Designing an antibody against a Rothia XRE regulator

The surface this binder covered was a patch of short strands and neighbouring loops on an XRE family transcriptional regulator from Rothia. It mixed hydrophobic side chains with charged residues and exposed backbone. All structures and binding effects here were computed, and experiments would be needed to confirm them.

The target sequence: MAEVEIIRGLSRAGVAKRYGITAGTISHREKHGHPLPEPDIIIGDGKARSSVGWSPAKYPELDLWNQGVQKSGPKPKK

The starting antibody Fv: VH: QVQLQESGPGLVKPSETLSVTCTVSGGSVSDSNYLWGWIRQPPGKGLEWIGSILSNGYAFYNPSLKSRVTISVDTSKNQFSLKLSSVTAADTAVYYCARARLLFDYEVPVAIPLGFDHWGQGTLVTVSS VL: DIQMTQSPSTLSASVGDSVTITCRASQSISSLLAWYQQKPGKAPKLLIYKASTLQSGVPSRFSGSGSGTEFTLTISSLQPDDFATYYCQQAAVFPSTFGQGTKLEIK

Structure prediction before any mutation:
Amino acid sequence: MAEVEIIRGLSRAGVAKRYGITAGTISHREKHGHPLPEPDIIIGDGKARSSVGWSPAKYPELDLWNQGVQKSGPKPKK
Amino acid sequence: QVQLQESGPGLVKPSETLSVTCTVSGGSVSDSNYLWGWIRQPPGKGLEWIGSILSNGYAFYNPSLKSRVTISVDTSKNQFSLKLSSVTAADTAVYYCARARLLFDYEVPVAIPLGFDHWGQGTLVTVSS
Amino acid sequence: DIQMTQSPSTLSASVGDSVTITCRASQSISSLLAWYQQKPGKAPKLLIYKASTLQSGVPSRFSGSGSGTEFTLTISSLQPDDFATYYCQQAAVFPSTFGQGTKLEIK
């Protein structure tokens, strides 16, 4: 039986970590018209919770998203 | 044994919204181990993935259709549904609902859809020009 | 997005033959590929997932292999029931994509 090759990716928290920002910053950007690129994978660990994620194929789009939202927006709420 | 069954009008006028509902029995649309999908097939043509929805309500869509498509879940009726707006004759197809099991690996946090292992019988929707 | 290309588009064979259908991905999908059989007027049936794992109830004359971008479905000792259209599907990333199909016809 052949083993499935492993795919890696980022959760939303992983995206925050990749760019040195917080989840609140991501939410702020979304509210102001700068949503994350579309996710392309499912993140899960064998427990009852699944979330969306971004494969390495999305990293160029994520990089552009992070670079392109250097403009200011409304300040985040506490 | 899970069973899936499509229902909806078989005839839709151009520019209107196509709507198909999948009723699930023997299983639950809320089960986080599964992905629920819509696939269509124009007569005599191949399979086209429309989109899939997770139990938490997040849907992934085919980019060619994304501006016109919505997939949703109704947990109280154990159903998931497809709406496709602004239809043309090119949207005439057999519409299938299907289920895919998600494989979880403790070493890898990515959940892998294994393929659609249960399908409805399909429903033909004709868009008359 | 990952495009899936099947070859050949049509394949003619006789009962008892062995045939191979090829599916090529435009980018690596690891081994995350499924194969389906479809007969006229019926829904597709899952044959193989993860490139080489047989779905429950599928005869052992069906086998799959490949990884990365090149995948094959082999049907040994063809039976009359095997004349159908076959599709591959990548499940590695969304959007999920199907190959265009291979029609296996009786010679």

Binder residues carry the label VH or VL and are numbered sequentially along each chain, not by an antibody scheme. Unlabelled residues belong to the target. Each candidate was built from, and compared with, the parent sequence, meaning the best design up to that point.

The first candidate carried VL A92W in CDR-L3, where the alanine only grazed target I7 and I41. The modelled interface improved, and this became the parent sequence. The tryptophan packed against both isoleucines and S55, while VH I112 gained contact with I7 and VL S30 formed a hydrogen bond to E5. The large ring probably covered a hydrophobic patch that alanine was too short to fill.

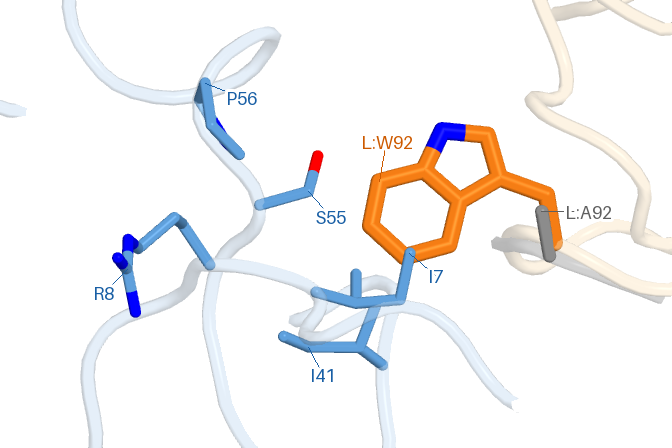
VL A92W near target I7, I41 and S55, with the old side chain in gray, the new one in orange and target residues in blue. The close-ups each come from a single predicted structure, whose polar contacts are dashed; the discussion ignores those that don't recur across predictions.

VH Y58M replaced a CDR-H2 tyrosine that rested on target P39 and V52. The modelled interface deteriorated. Methionine kept V52 and reached S51 but left P39. Aromatic rings stack well against proline, which a flexible chain may have been unable to imitate.

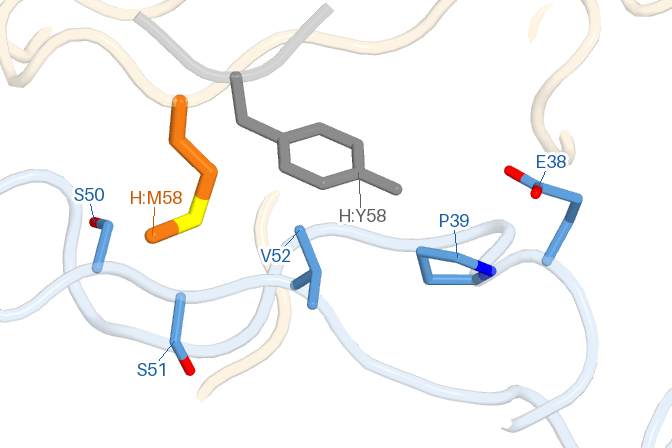
VH Y58M beside target P39, S51 and V52.

In CDR-H3, VH L102G removed a side chain that made only glancing contact with target I42. The deterioration in the modelled interface was large, and no reliable binding pose emerged. So faint a contact hardly explained this. The leucine may have supported the long loop, which glycine would leave more flexible.

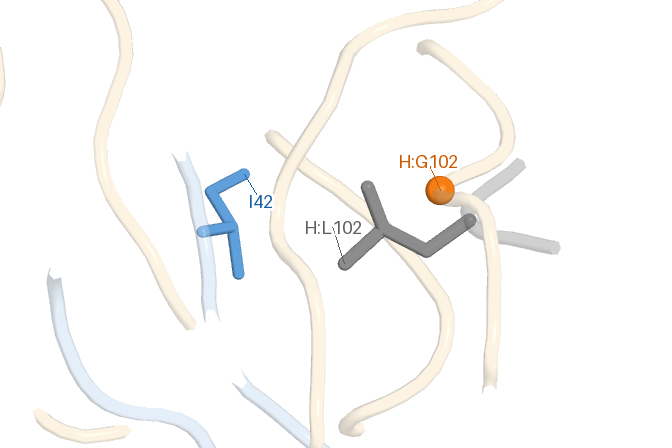
VH L102G near target I42, with the variant overlaid on the parent's pose.

The next candidate combined VH L54Y, VH N56D and VL L32N. In the parent sequence, these positions respectively packed on target I42, hydrogen-bonded to the S50 backbone and packed on I7. The modelled interface deteriorated sharply, leaving no dependable pose. Crowding by tyrosine, a lost hydrogen-bond donor and a polar group beside I7 were all plausible causes that could not be separated.

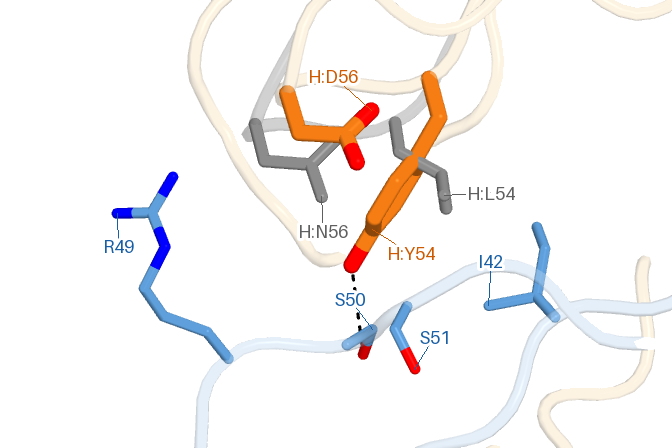
VH L54Y and VH N56D with target I42, R49, S50 and S51.

VL S30K changed the CDR-L1 serine that hydrogen-bonded to target E5. The modelled interface held steady, and the parent sequence was kept. Lysine lay against E5 and I7 without forming a salt bridge, apparently trading the hydrogen bond for packing of similar value.

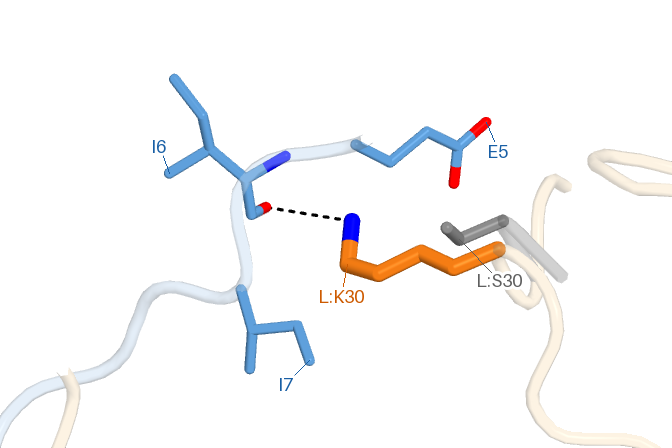
VL S30K next to target E5, I6 and I7.

VH N33R, VH N56D and VH F60V came together. The first position had brushed target G46, the second had bonded to the S50 backbone, and the phenylalanine had spanned P39, D40, I42 and V52. This combination made the modelled interface deteriorate. Arginine found no stable partner, aspartate lay against R49, and valine only just reached V52. The VL contacts from S30 to E5 and L32 to I7 also went. Losing the broad phenylalanine contact was a likely contributor, though it was not tested alone.

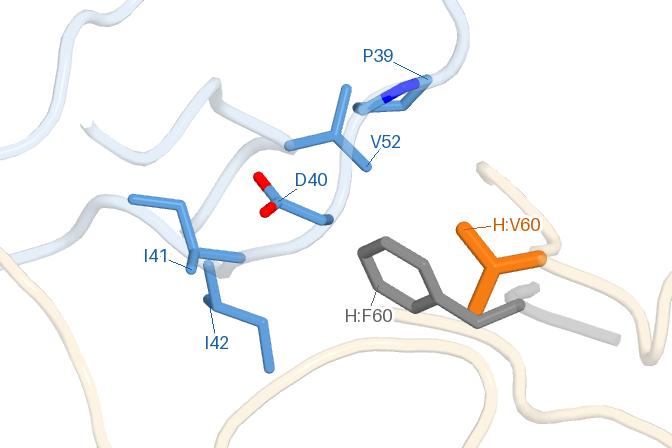
VH F60V facing target P39, D40, I42 and V52.

Another candidate paired VH F60S, at that same phenylalanine, with VH F104Y, whose original ring lay along target G44, D45 and G46. The modelled interface deteriorated severely, and the binder could not be placed with confidence. Serine would strip away much more contact surface than an added hydroxyl would disturb, making VH position 60 the likelier, but unproven, cause.

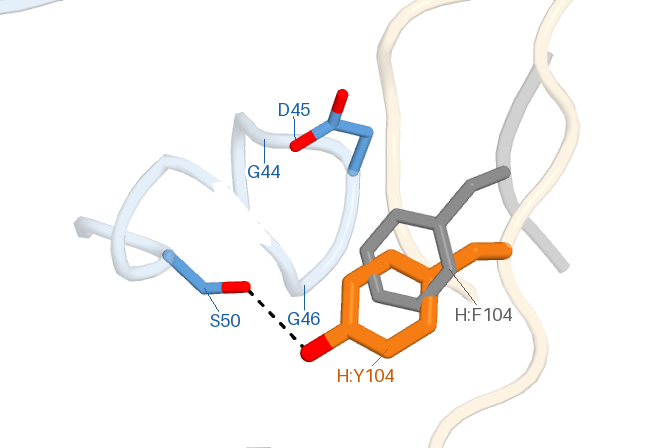
VH F104Y by target G44, D45 and G46.

VH L102T put threonine in place of the leucine at the edge of target I42. A deterioration of the modelled interface followed. Threonine grazed I42 just as leucine had, so the target contacts offered no explanation. As with glycine, the loop may have missed the support of a larger hydrophobic side chain.

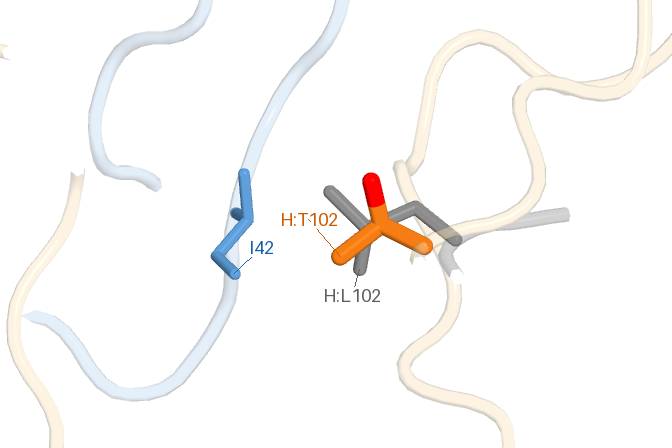
VH L102T near target I42.

VH V110I lengthened a CDR-H3 valine seated on target I7 and I41. The modelled interface was essentially unchanged, and the mutation was not kept. Isoleucine preserved both contacts and added R8, suggesting that there was room for the extra carbon but little to gain from it.

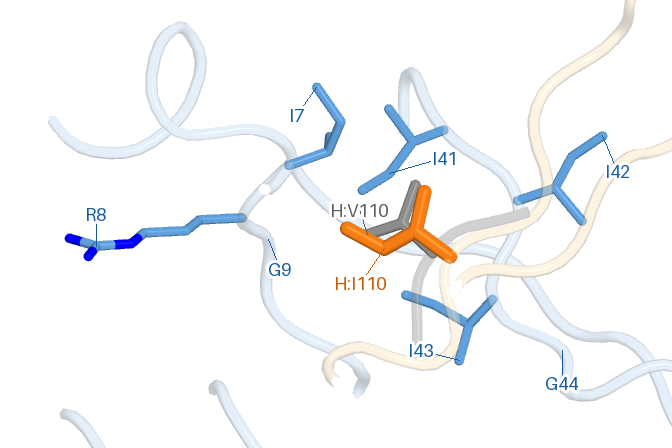
VH V110I among target I7, R8 and I41.

That valine changed again in VH V110H, alongside VL V93N at a position that packed on target D40. Here the modelled interface deteriorated greatly. The pose shifted, and although asparagine still met D40, histidine left I7 and I41 and merely skimmed I42. VH P109 also lost its backbone hydrogen bond to G44. A polar ring probably fitted poorly where valine and isoleucine had both sat, although the VL mutation may have contributed.

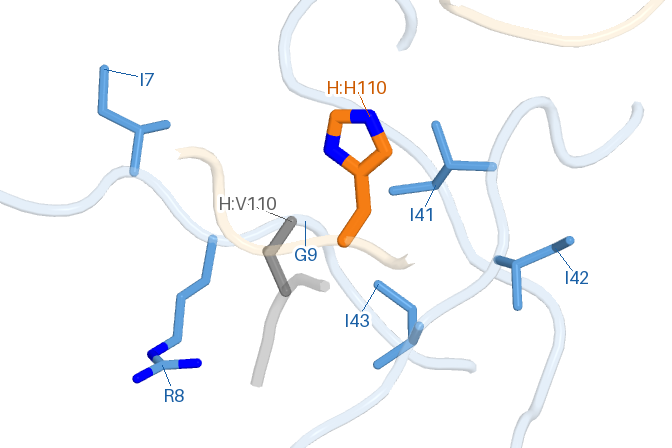
VH V110H with target I7, I41 and I42.

VH L102I and VH D117G altered two CDR-H3 residues, the leucine grazing target I42 and an aspartate with no steady target contact. The modelled interface improved, and both mutations entered the parent sequence. In a shifted pose, isoleucine packed on I42 while glycine stayed off the target. VH S32 gained a hydrogen bond to the A48 backbone, VH N56 lost its bond to S50, and VH F104 moved from D45 and G46 to A48 and R49. Closer packing or a change at the loop's base could each have accounted for the gain.

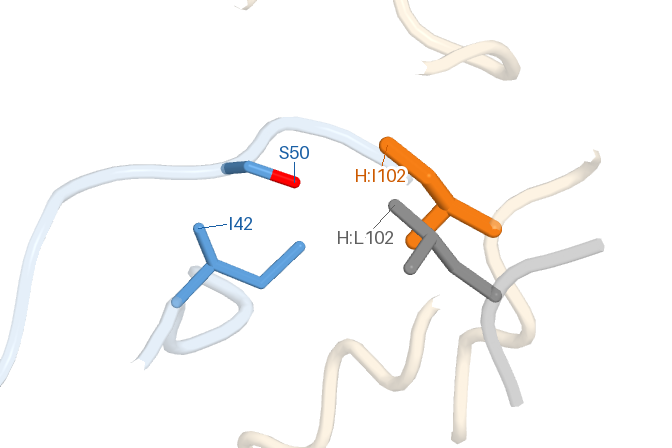
VH L102I near target I42 and S50.

Next came VH Y106W, VH I112F and VL V93L. In the new parent sequence, the tyrosine lay on target G46, K47 and A48, the isoleucine on I6, and the valine on I41. Together they caused the modelled interface to deteriorate. The pose moved, neither new aromatic residue held a target contact, and leucine only brushed D40, I41 and S55. Larger side chains seemed to displace the loops instead of filling space, though no single one could be blamed.

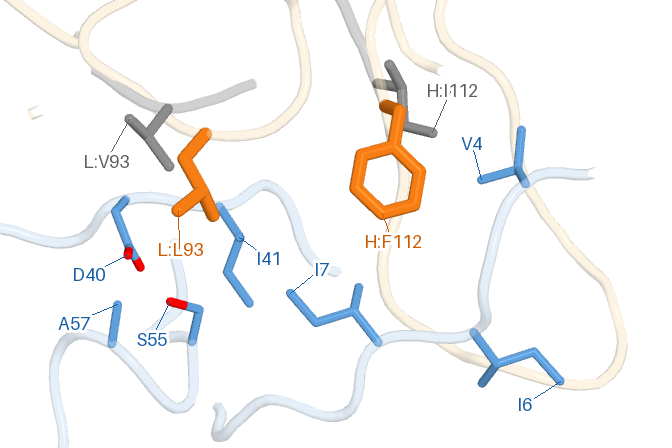
VL V93L and VH I112F near target I6, D40, I41 and S55.

VL T53S trimmed a CDR-L2 residue that had no lasting contact with the target. It made no appreciable difference to the modelled interface and was left behind. Serine likewise stayed clear of the target, as expected for a conservative change outside the binding surface, although VH Y106 lost touch with G46.

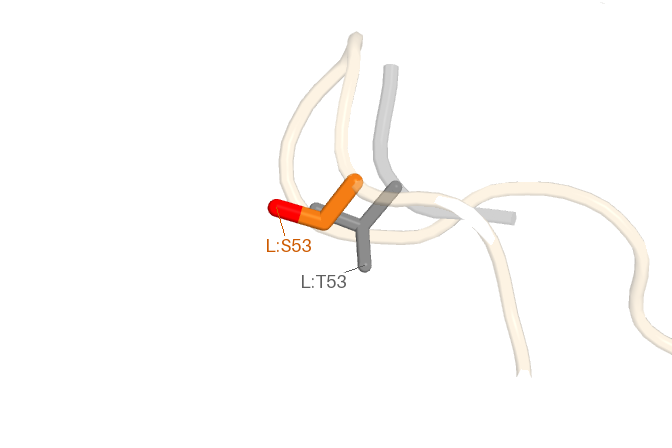
VL T53S, with no target residue close enough to be drawn.

VH D105L was tried with VL F94L. The aspartate had no steady partner on the target, while the phenylalanine packed on D40 and I41 and made a backbone hydrogen bond to D40. The result was a large deterioration in the modelled interface. VH L105 stayed off the target, and VL L94 kept the backbone bond while packing on D40 and I42. The pose shifted, with VH F104 leaving A48 and R49 for D45. These exchanges did not explain so large a loss, which may have involved the missing ring or altered CDR-H3 structure.

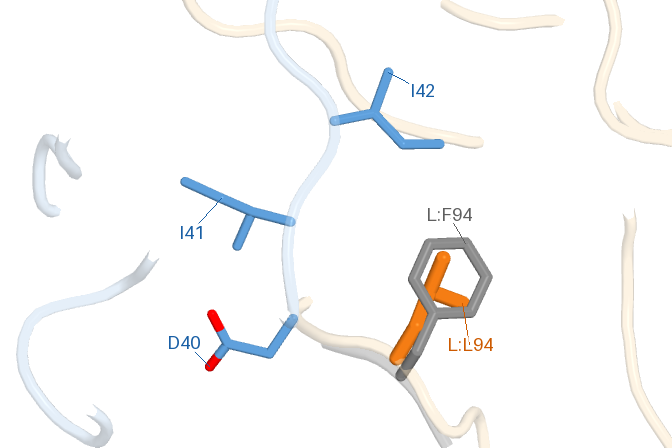
VL F94L against target D40, I41 and I42.

VH F104L and VH A111E replaced a ring lying on target G44, A48 and R49 and an alanine tucked against I42 and I43. The modelled interface deteriorated steeply. Leucine made no steady contact, glutamate sat by G44, and the hydrogen bonds from VH P109 to G44 and VH S32 to A48 disappeared. A long, charged residue beside hydrophobic strand residues may have pried the loop away, but its effect was not isolated.

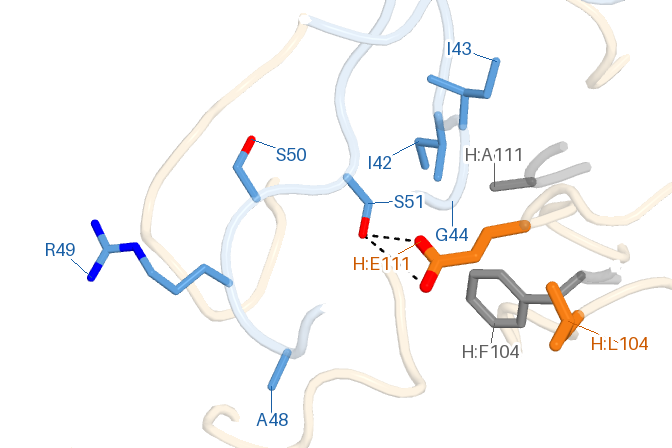
VH A111E and VH F104L with target I42, I43, G44, A48 and R49.

A further candidate carried VH L54I, VH V108T and VH I102L, which restored the original leucine. Beforehand, VH L54 packed on target I42 and S50, VH V108 skimmed V4 and I6, and VH I102 packed on I42. With these mutations the modelled interface improved, giving a new parent sequence. VH I54 added S51, VH L102 stayed on I42, and the VH T108 hydroxyl bonded to the I7 backbone. As the pose shifted, VH S32 gained a hydrogen bond to the G46 backbone, and VH S55 and VH N56 bonded to that of S50. Satisfying exposed backbone probably helped, though the credit belonged to the set.

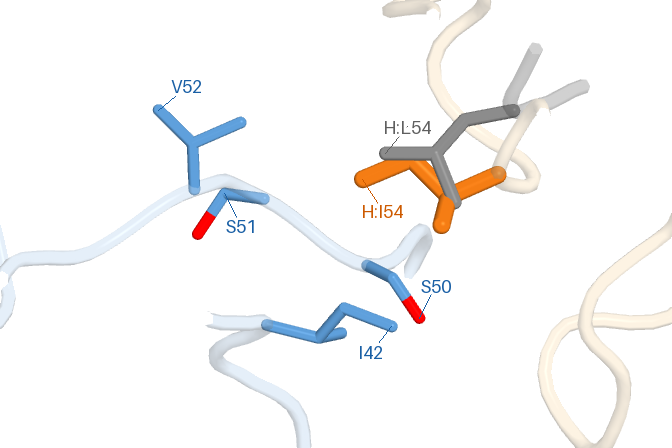
VH L54I beside target I42, S50 and S51.

VH Y58V shortened the tyrosine that still covered target P39 and V52. The modelled interface deteriorated. Valine lost P39 and barely reached S50 and V52, and the hydrogen bonds from VH S32 to A48 and VH S55 to S50 were lost too. Together with the methionine result, this suggested that the ring's reach to P39 mattered.

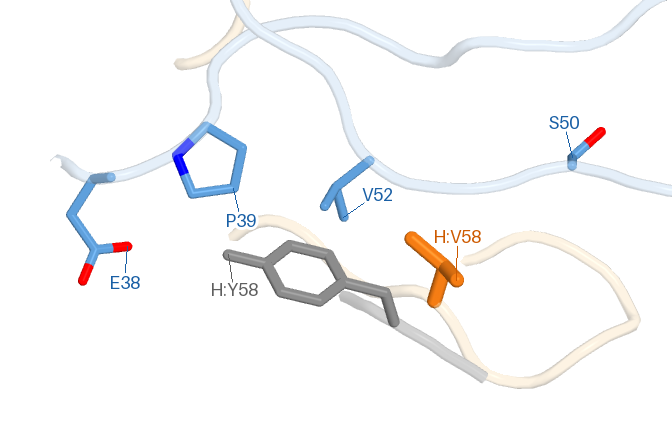
VH Y58V near target P39, S50 and V52.

VH F104N and VL S30N changed the ring, now back along target G44, D45 and G46, and the serine bonded to E5. The modelled interface stayed about level, so the parent sequence stood. VH N104 touched only D45, and VL N30 packed on E5 and I7. New contacts from VH S32 to R49, VH N33 to G46 and VL S31 to E5 may have made up for the lost ring.

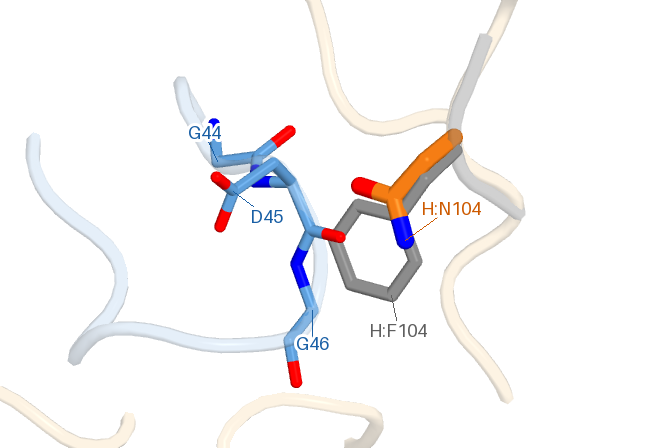
VH F104N next to target G44, D45 and G46.

The best design overall carried VL A92W, VH L54I, VH V108T and VH D117G. Its modelled interface was confidently predicted and greatly improved over the start.

The final sequence: VH: QVQLQESGPGLVKPSETLSVTCTVSGGSVSDSNYLWGWIRQPPGKGLEWIGSIISNGYAFYNPSLKSRVTISVDTSKNQFSLKLSSVTAADTAVYYCARARLLFDYETPVAIPLGFGHWGQGTLVTVSS VL: DIQMTQSPSTLSASVGDSVTITCRASQSISSLLAWYQQKPGKAPKLLIYKASTLQSGVPSRFSGSGSGTEFTLTISSLQPDDFATYYCQQAWVFPSTFGQGTKLEIK

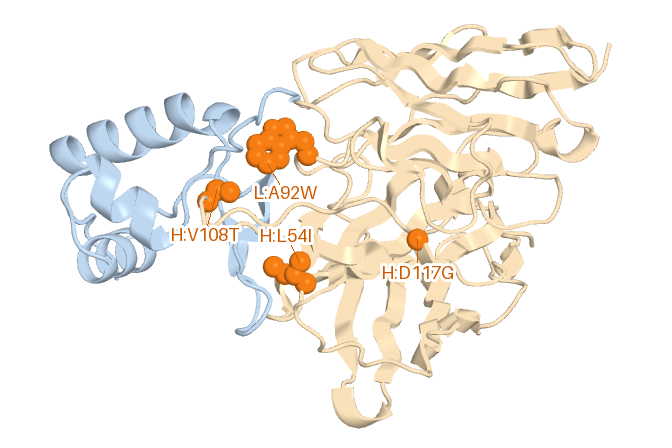
The final complex, with the target in pale blue, the binder in pale orange and side chains that differ from the start as orange spheres.

For this target, the predictions favored hydrophobic cover over I7, I41 and I42, framed by hydrogen bonds to exposed backbone. That meant tryptophan at VL 92 and valine or isoleucine at VH 110 over I7 and I41, with leucine or isoleucine at VH 54 and VH 102 beside I42. Tyrosine at VH 58 covered P39 and V52, and the rings of VH F60 and VL F94 looked worth keeping, though they were only changed in combinations. Backbone bonds from VL F94, VH A111 and VH P109 held target D40, I42 and G44, while small polar side chains at VH 32, 55, 56 and 108 met the backbone of the target's loops.

VL 30 and VL 53 tolerated substitution, as did VH 104 in one pairing, without predicted gain. The predictions weighed against losing the ring at VH 58 or shrinking VH 102 and, less certainly, against putting bulky polar or charged residues at VH 110 and VH 111, where CDR-H3 lay against the target's hydrophobic strand.